Q: What is the target, and where does the binder sit?

A: It is an AraC family transcriptional regulator from Pseudomonadota, possibly just one domain. The binder, a nanobody, sits on a mostly helical surface with a hydrophobic patch and an acidic stretch. Every statement about binding here comes from a predicted interface, so structures and outcomes alike are computed, not measured.

Q: These are the starting sequences, each numbered sequentially rather than by an antibody scheme.

Target: MSPLLRELIRAFGALPAEYDEQGPGGRLAAVLLDQVAAAPTLGLMLPLPQEPRLRQICEALEAEPDSREGLAAWSARLGCTERTLARLFRQHTGLNFRLWRQRLRLISALPLLEAGERVTDVAIACGYDSVSAFIASFREHFGATPGEFAGERGMGE

Nanobody: QVQLVESGGGLVQAGGSLKVSCAASGRLFFLYHMAWFRQAPGKEREFVSGILWTGKTYYADSVKGRFTISRDNTKNTVSLQMDSLKPEDTAVYYCAAMPGSFRNLRDPGDYDYWGQGTQVTVSS

This is the structural model for those sequences.
Amino acid sequence: MSPLLRELIRAFGALPAEYDEQGPGGRLAAVLLDQVAAAPTLGLMLPLPQEPRLRQICEALEAEPDSREGLAAWSARLGCTERTLARLFRQHTGLNFRLWRQRLRLISALPLLEAGERVTDVAIACGYDSVSAFIASFREHFGATPGEFAGERGMGE
Amino acid sequence: QVQLVESGGGLVQAGGSLKVSCAASGRLFFLYHMAWFRQAPGKEREFVSGILWTGKTYYADSVKGRFTISRDNTKNTVSLQMDSLKPEDTAVYYCAAMPGSFRNLRDPGDYDYWGQGTQVTVSS
């Protein structure tokens, strides 16, 4: 979990739909964005492994976050066991594959939500089968709903 | 919203080097995939190079080894260093952006935001 990214999400969610970028809330958001944009901080948001087989998997997911291919498909393609890939994922990222993919998908949703895309469309684009599952995962990971991040009131609790 | 402005284009001799840059606006720039496309007169816009928000780079075969894409998330810029330039590299170069959920990095139809382009001319 990236505490900095949580604070960014909370700062965006606390701002009104039309907010003063020069005001205290806008300045806080700008400082948080600068901190998140630094390259070492990006690694804290999503650990990017250097192991060659893991990089192939992660790069494919980075390009297509909604991919449903699991470690079984990748183990066959890479010529190693699923157990080996699972161990390497934990060793090199500190996350299992499911959590790593979930985090990637949720991070990928942020610019779509900021751009004003509908939550239902964002959930689909990020590979979720249902909007409810997307909202639950988003809230569990970021501490706010997609609607709170996008600045919508009354999206449900 | 993301707005993109290219700069650094110009005239250069074959074998020379040129760097084009793209200044991006937007609070979540660091989560966008970025790319350079180019279009010569009478030809379709073609993929040149791309960089994911995670830093992974891609190149068209015609420019591999000669061009280097990079991004600076603190300055909200993407750059394309073009070395060993050839007359066939002459084109308008466009910066493009998409949210980090795109399916085809090389397809211009998948990019939501575009700059106005900068001209690169390579003379023999």
């Amino acid at each position: 979990m990236s505490p900095l990214l949580r604070e960014l999400i909370r700062a965006f969610g606390a701002l009104p739909a039309e907010y003063d970028e020069q005001g205290p809330g806008g300045r806080l958001a700008a400082v948080l964005l600068d901190q998140v944009a630094a390259a070492p901080t990006l690694g804290l948001m999503l650990p990017l492994p250097q192991e060659p087989r893991l990089r192939q998997i992660c790069e494919a997911l980075e390009a297509e976050p909604d991919s449903r291919e699991g470690l079984a498909a990748w183990s066959a393609r890479l010529g190693c066991t699923e157990r080996t890939l699972a161990r390497l994922f934990r060793q090199h990222t500190g996350l299992n594959f499911r959590l790593w993919r979930q985090r990637l998908r949720l991070i990928s949703a942020l610019p779509l939500l900021e751009a004003g895309e509908r939550v239902t469309d964002v959930a689909i684009a990020c590979g979720y089968d249902s909007v409810s599952a997307f909202i639950a995962s988003f809230r569990e990971h970021f501490g706010a709903t997609p609607g709170e991040f996008a600045g919508e009131r009354g999206m449900g609790e | 919203q993301v707005q993109l402005v290219e700069s650094g284009g110009g005239l250069v001799q074959a074998g020379g080097s040129l760097k084009v840059s793209c200044a991006a606006s937007g609070r979540l720039f660091f989560l966008y995939h970025m790319a350079w496309f180019r279009q010569a007169p009478g030809k379709e816009r073609e993929f040149v190079s791309g960089i994911l928000w995670t830093g992974k780079t891609y190149y068209a075969d015609s420019v591999k080894g000669r061009f280097t894409i990079s991004r600076d998330n603190t300055k909200n810029t993407v750059s394309l260093q073009m070395d060993s330039l050839k007359p066939e590299d002459t084109a308008v170069y466009y910066c493009a952006a998409m949210p980090g959920s795109f399916r085809n990095l090389r397809d211009p139809g998948d990019y939501d935001y575009w700059g106005q382009g900068t001209q690169v001319t390579v003379s023999s």

The starting design is the first incumbent, meaning the best so far. How does it fare with the CDR1 replacements L28F and F30L, plus S101N in CDR3?

A: This variant ranks far worse, and no reliable pose emerges. Originally, binder L28 rests on target L110, P111 and E114, F30 covers target L33, V36, A37, L42 and M45, and S101 only grazes the surface. A smaller residue at 30 may underfill that hydrophobic patch, but the three effects cannot be separated.

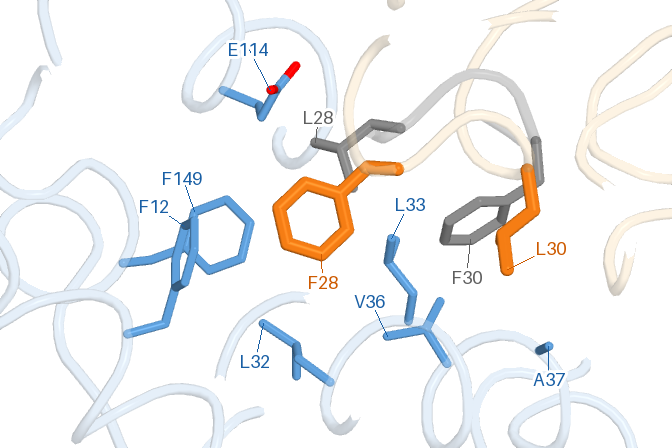
L28F and F30L near target L33, V36, A37 and E114, with old side chains gray, new ones orange and target residues blue. Dashes in these pictures mark polar contacts in a single prediction; only those that persist from model to model count as bonds in the text.

Q: What about Y32I in CDR1 with T54D in CDR2?

A: The calculation strongly disfavors the pair and leaves its pose uncertain. Binder Y32 normally lies against target P111, while T54 touches target L48 and hydrogen-bonds to E62. Aspartate would put a negative charge beside that glutamate.

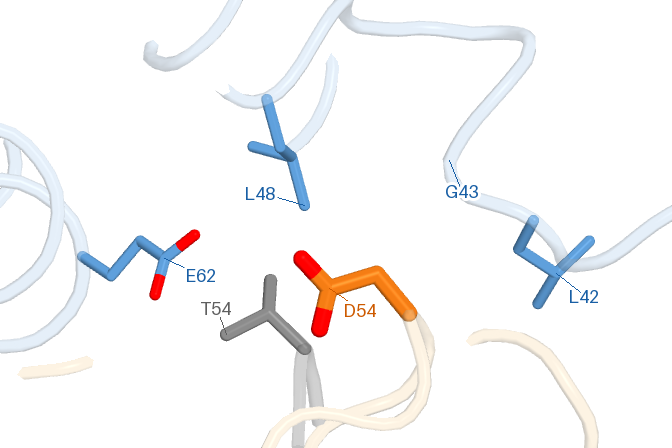
T54D with target L48 and E62.

Q: And F102A alone, in CDR3?

A: It ranks worse. Binder F102 only brushes target A63 and E64, and the alanine variant has no dependable pose, so the contacts do not explain the loss.

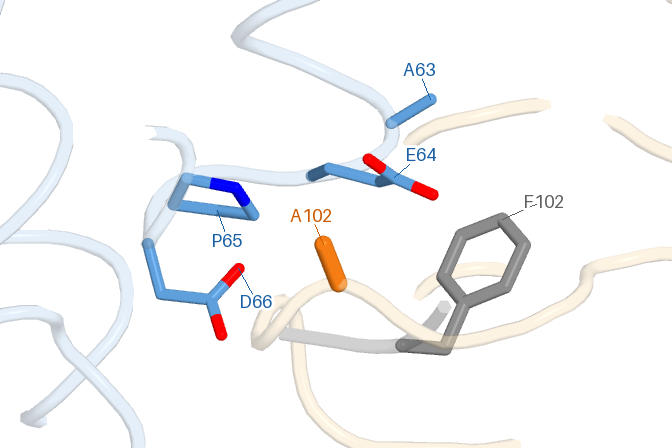
F102A beside target A63, E64, P65 and D66.

Q: How does R27N in CDR1 do with G100A in CDR3?

A: That is a far poorer predicted binder, with no settled pose. Binder R27 lies along target F12, Y19 and L33, hydrogen-bonds to Y19 and forms a salt bridge with E114. Asparagine lacks both its reach and its charge, though adding a methyl at the lightly touching G100 could also matter.

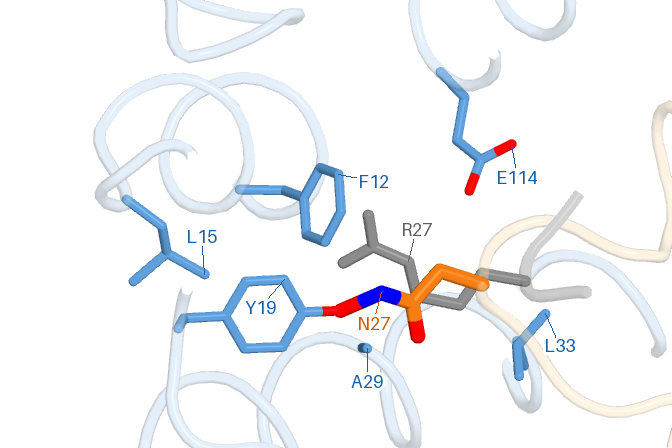
R27N among target F12, Y19, L33 and E114.

Q: What happens with Y58G in CDR2 and P99I in CDR3?

A: Binding becomes much less likely by the model, which cannot place the variant reliably. Binder Y58 makes only glancing contact with target E59, whereas P99 sits against target P111 and L112. Losing a proline and gaining a glycine could each loosen a loop.

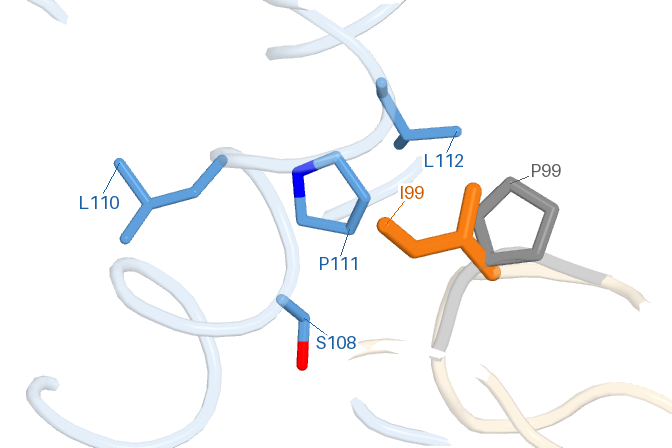
P99I overlaid on the earlier design's pose, near target P111 and L112.

Q: And S101A with R103L, both in CDR3?

A: They rank far worse, without a trustworthy pose. Binder R103 lies against target E64 and pairs with D66, a salt bridge leucine cannot make. That is a plausible cause, though S101 also loses its hydroxyl.

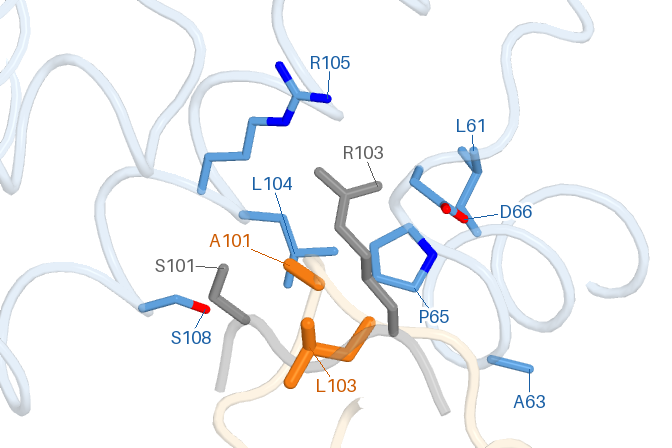
R103L and S101A near target A63, P65, D66 and S108.

Q: What does F30R do by itself?

A: It is heavily disfavored by the calculation. No convincing pose remains, but the replacement would put a charge where the binder's phenyl ring meets target L33, V36, L42 and M45. This patch appears to need a sizeable nonpolar partner.

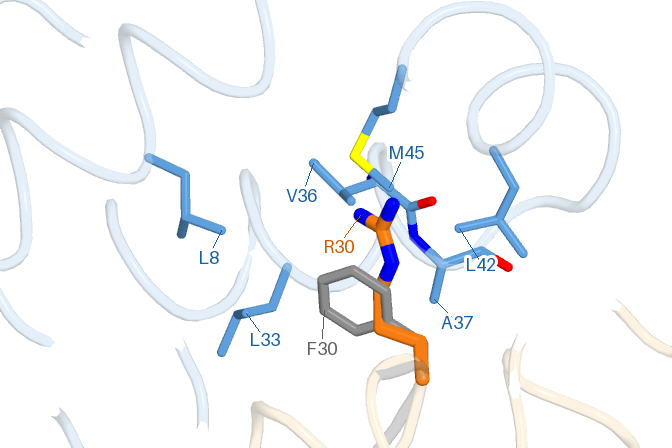
F30R overlaid on the earlier design's pose, among target L33, V36, L42 and M45.

Q: How about Y32W, P99I and F102S together?

A: The result is a poorer predicted binder whose placement is unclear. Binder Y32 and P99 both meet target P111, and bulkier residues might crowd it. The lightly touching F102 changes too, so no single cause stands out.

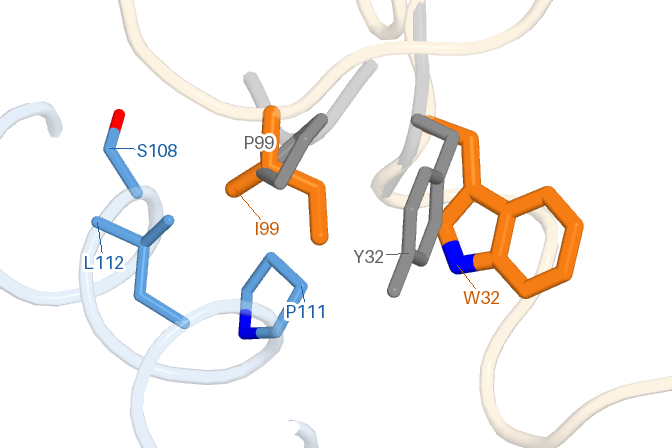
P99I and Y32W overlaid on the earlier design's pose, near target S108, P111 and L112.

Q: What if T54D is made alone?

A: The variant ranks far worse, again with no firm pose, so this replacement is damaging without Y32I. Binder T54 can donate a hydrogen bond to target E62, whereas aspartate would probably repel it.

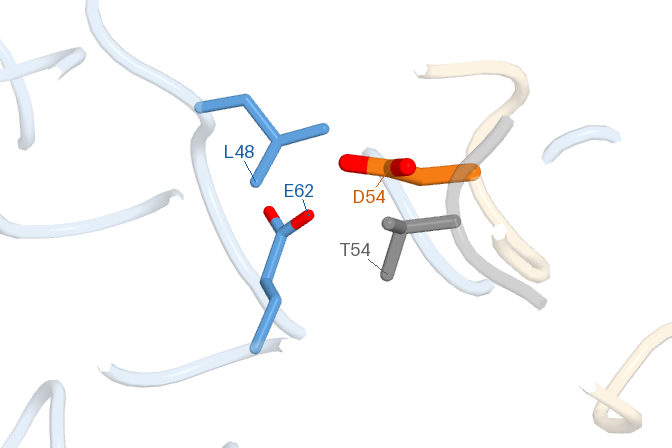
T54D next to target L48 and E62.

Q: And R27K with T54Y?

A: By the model, this one is much less likely to bind, and its pose is unresolved. Lysine keeps the positive charge facing target E114 but lacks arginine's broad hydrogen-bonding head. Tyrosine may be too large for threonine's place between target L48 and E62. Either could be responsible.

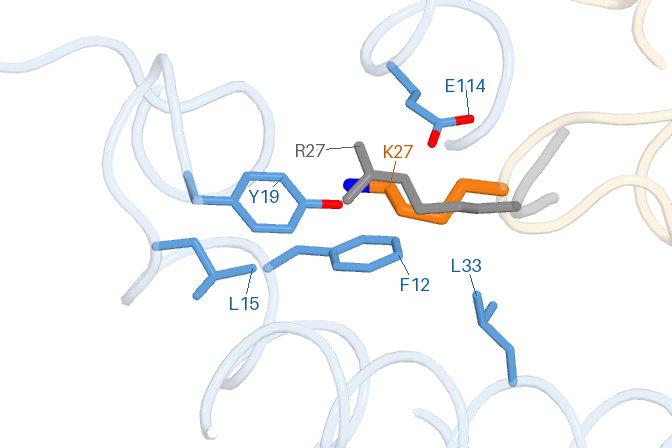
R27K overlaid on the earlier design's pose, near target F12, Y19 and E114.

Q: What comes of L52V in CDR2?

A: The calculation disfavors it. Binder L52 leans on target E62, and the shorter valine may not reach, though there is no reliable pose to confirm this.

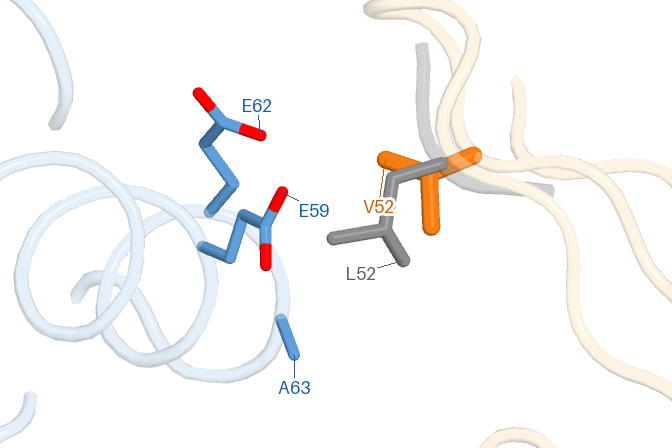
L52V near target E59, E62 and A63.

Q: How does T54S fare with D112I in CDR3?

A: It ranks worse. Serine keeps the hydrogen bond to target E62 but loses threonine's packing against L48 and E62, perhaps for want of the methyl. Binder position 112, previously without steady contact, now skims target L112 and E117. Nearby, binder W53 trades target L46 for L42, and framework N73 leaves target A37.

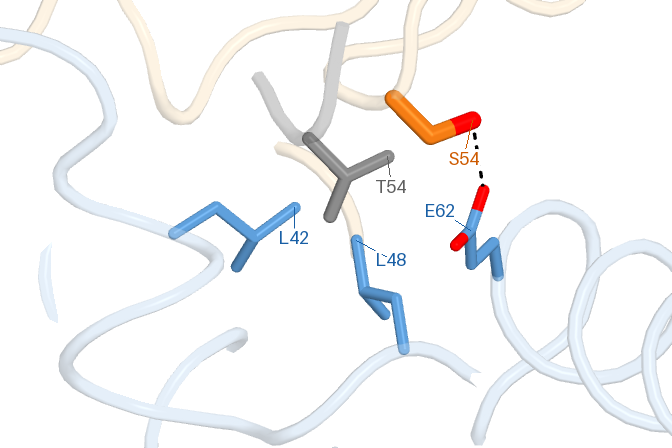
T54S with target L42, L48 and E62.

Q: What about F102A combined with N104F, both in CDR3?

A: This variant ranks far better and becomes the incumbent. Binder N104 has no steady contact, but F104 rests on target A63 and forms a backbone-to-backbone hydrogen bond with it, while A102 touches only lightly. Binder S101 gains a backbone bond to target S108, and W53 adds target L42 and S108, although F30 and L31 lose some packing.

Since F102A alone ranks worse, N104F makes the difference in this setting, though it is never tested by itself. Moving the aromatic ring along the loop may let CDR3 settle differently.

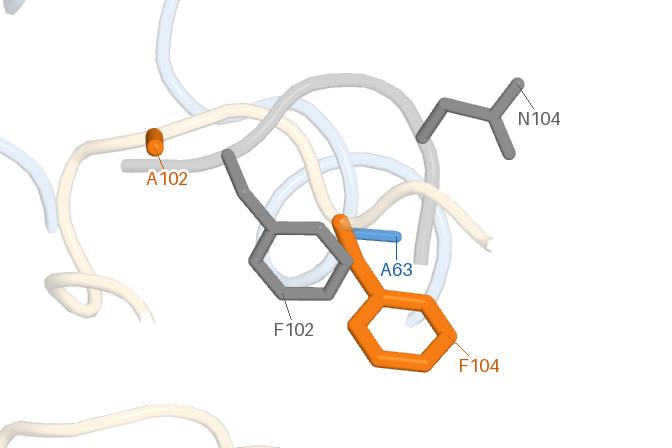
F102A and N104F beside target A63.

Q: On that background, what does S101I do?

A: It gives a better predicted binder, the new incumbent. Isoleucine keeps the backbone bond and packing at target S108 and also reaches R105, A109, L112 and A125. The added nonpolar contact probably accounts for the gain.

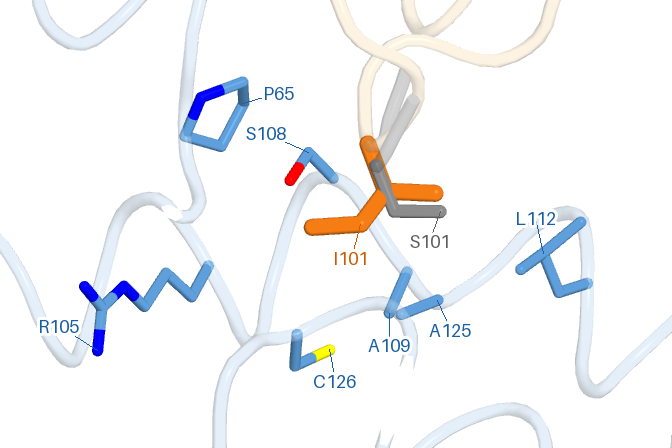
S101I among target R105, S108, A109, L112 and A125.

Q: And K56R in CDR2, with I101S and Y111Q in CDR3?

A: The calculation favors this set, so all three carry forward. Binder K56 forms a salt bridge with target E59, and R56 bridges both E59 and E62, despite lying near the positive target R55. The restored S101 gives up isoleucine's packing and hydrogen-bonds to the backbone of target A63. Binder position 111 has no steady contact before or after. No one replacement can take the credit.

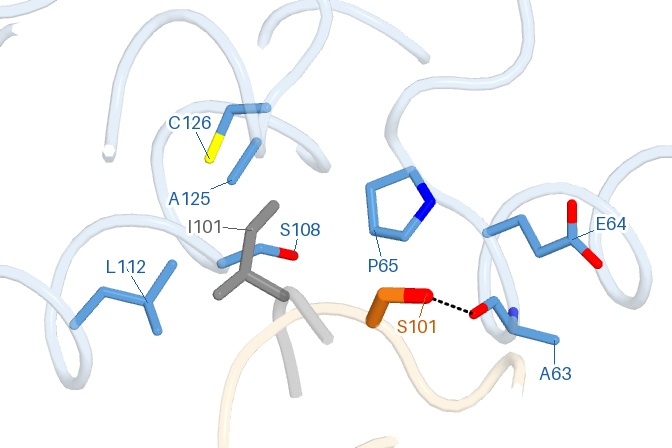
I101S near target A63, P65, S108 and L112.

Q: What follows from T54S, A102F and F104A?

A: Together they rank worse than the incumbent. Binder S54 still hydrogen-bonds to target E62 but no longer packs against it. F102 keeps alanine's packing and backbone bond at target A63, and position 104 lacks steady contact here with either side chain. Binder R103, however, loses its salt bridges to target E64 and D66, which may reflect a change in loop shape.

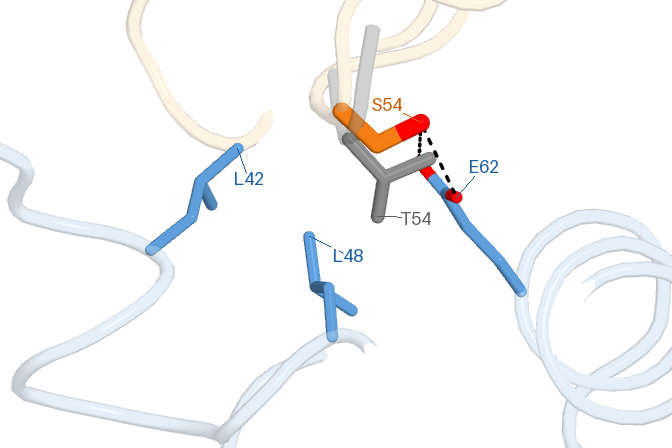
T54S near target L42, L48 and E62.

Q: What about R56S alone?

A: It ranks about the same, and the incumbent stays. Serine drops both salt bridges but still touches target E59 and hydrogen-bonds to E62. It also removes the like charge near target R55, so losses and gains may cancel.

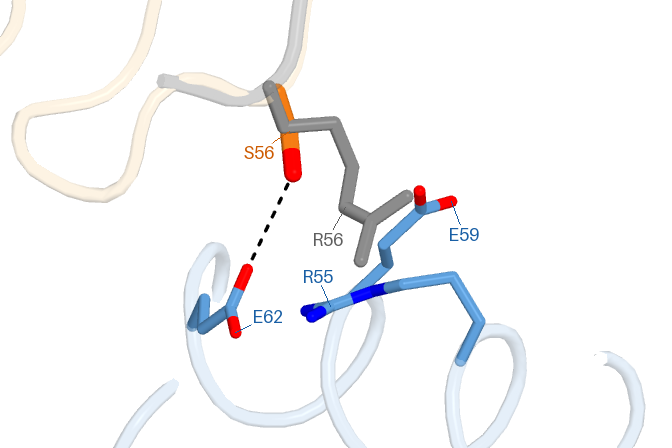
R56S with target R55, E59 and E62.

Q: And T54S with R56K and A102F?

A: The model makes this variant less likely to bind. Binder S54 again bonds to target E62 without packing, K56 touches E59 without a salt bridge, and F102 keeps the contacts with target A63. New hydrogen bonds appear from binder L28, Y32 and H33, but F30 loses target M45, and W53 loses L46 and I107. That lost hydrophobic contact may outweigh the polar gains.

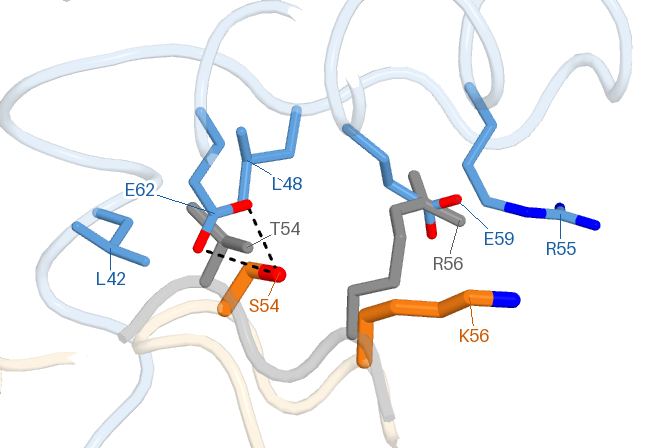
R56K and T54S near target L48, R55, E59 and E62.

Q: Which design is best overall?

A: The one carrying K56R, F102A, N104F and Y111Q, with serine back at 101. It ranks far better than the start, and its interface is predicted with confidence.

Final nanobody: QVQLVESGGGLVQAGGSLKVSCAASGRLFFLYHMAWFRQAPGKEREFVSGILWTGRTYYADSVKGRFTISRDNTKNTVSLQMDSLKPEDTAVYYCAAMPGSARFLRDPGDQDYWGQGTQVTVSS

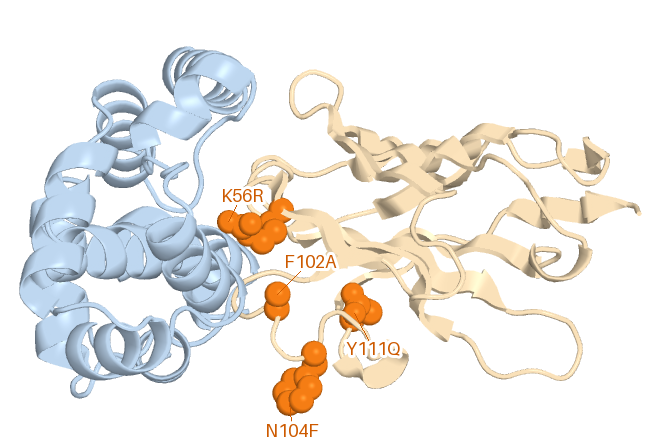
The final complex, with the target pale blue, the binder pale orange and side chains that differ from the start as orange spheres.

Q: What does this target want from a binder?

A: The predictions favor a large nonpolar residue at binder 30, on target V36, A37 and M45, with W53 against target L42, L46 and I107. Binder L28, L31, Y32 and P99 cover the target surface from L110 to L112. Arginines at binder 27 and 103 meet target E114 and the E64 and D66 pair, though neither is tested alone.

At target E62, the calculation prefers leucine to valine at binder 52 and a small, packing hydrogen-bond donor at 54, with threonine the best seen. Binder 56 accepts arginine or serine. In CDR3, alanine at 102 paired with phenylalanine at 104 is favored, with the loop's backbone bonding to target A63. Binder 101 can use isoleucine for packing or serine for hydrogen bonding.

The clearest things to avoid, by these predictions, are arginine in the hydrophobic patch at binder 30, an acid at 54, and removing the ring at 102 without supplying one at 104.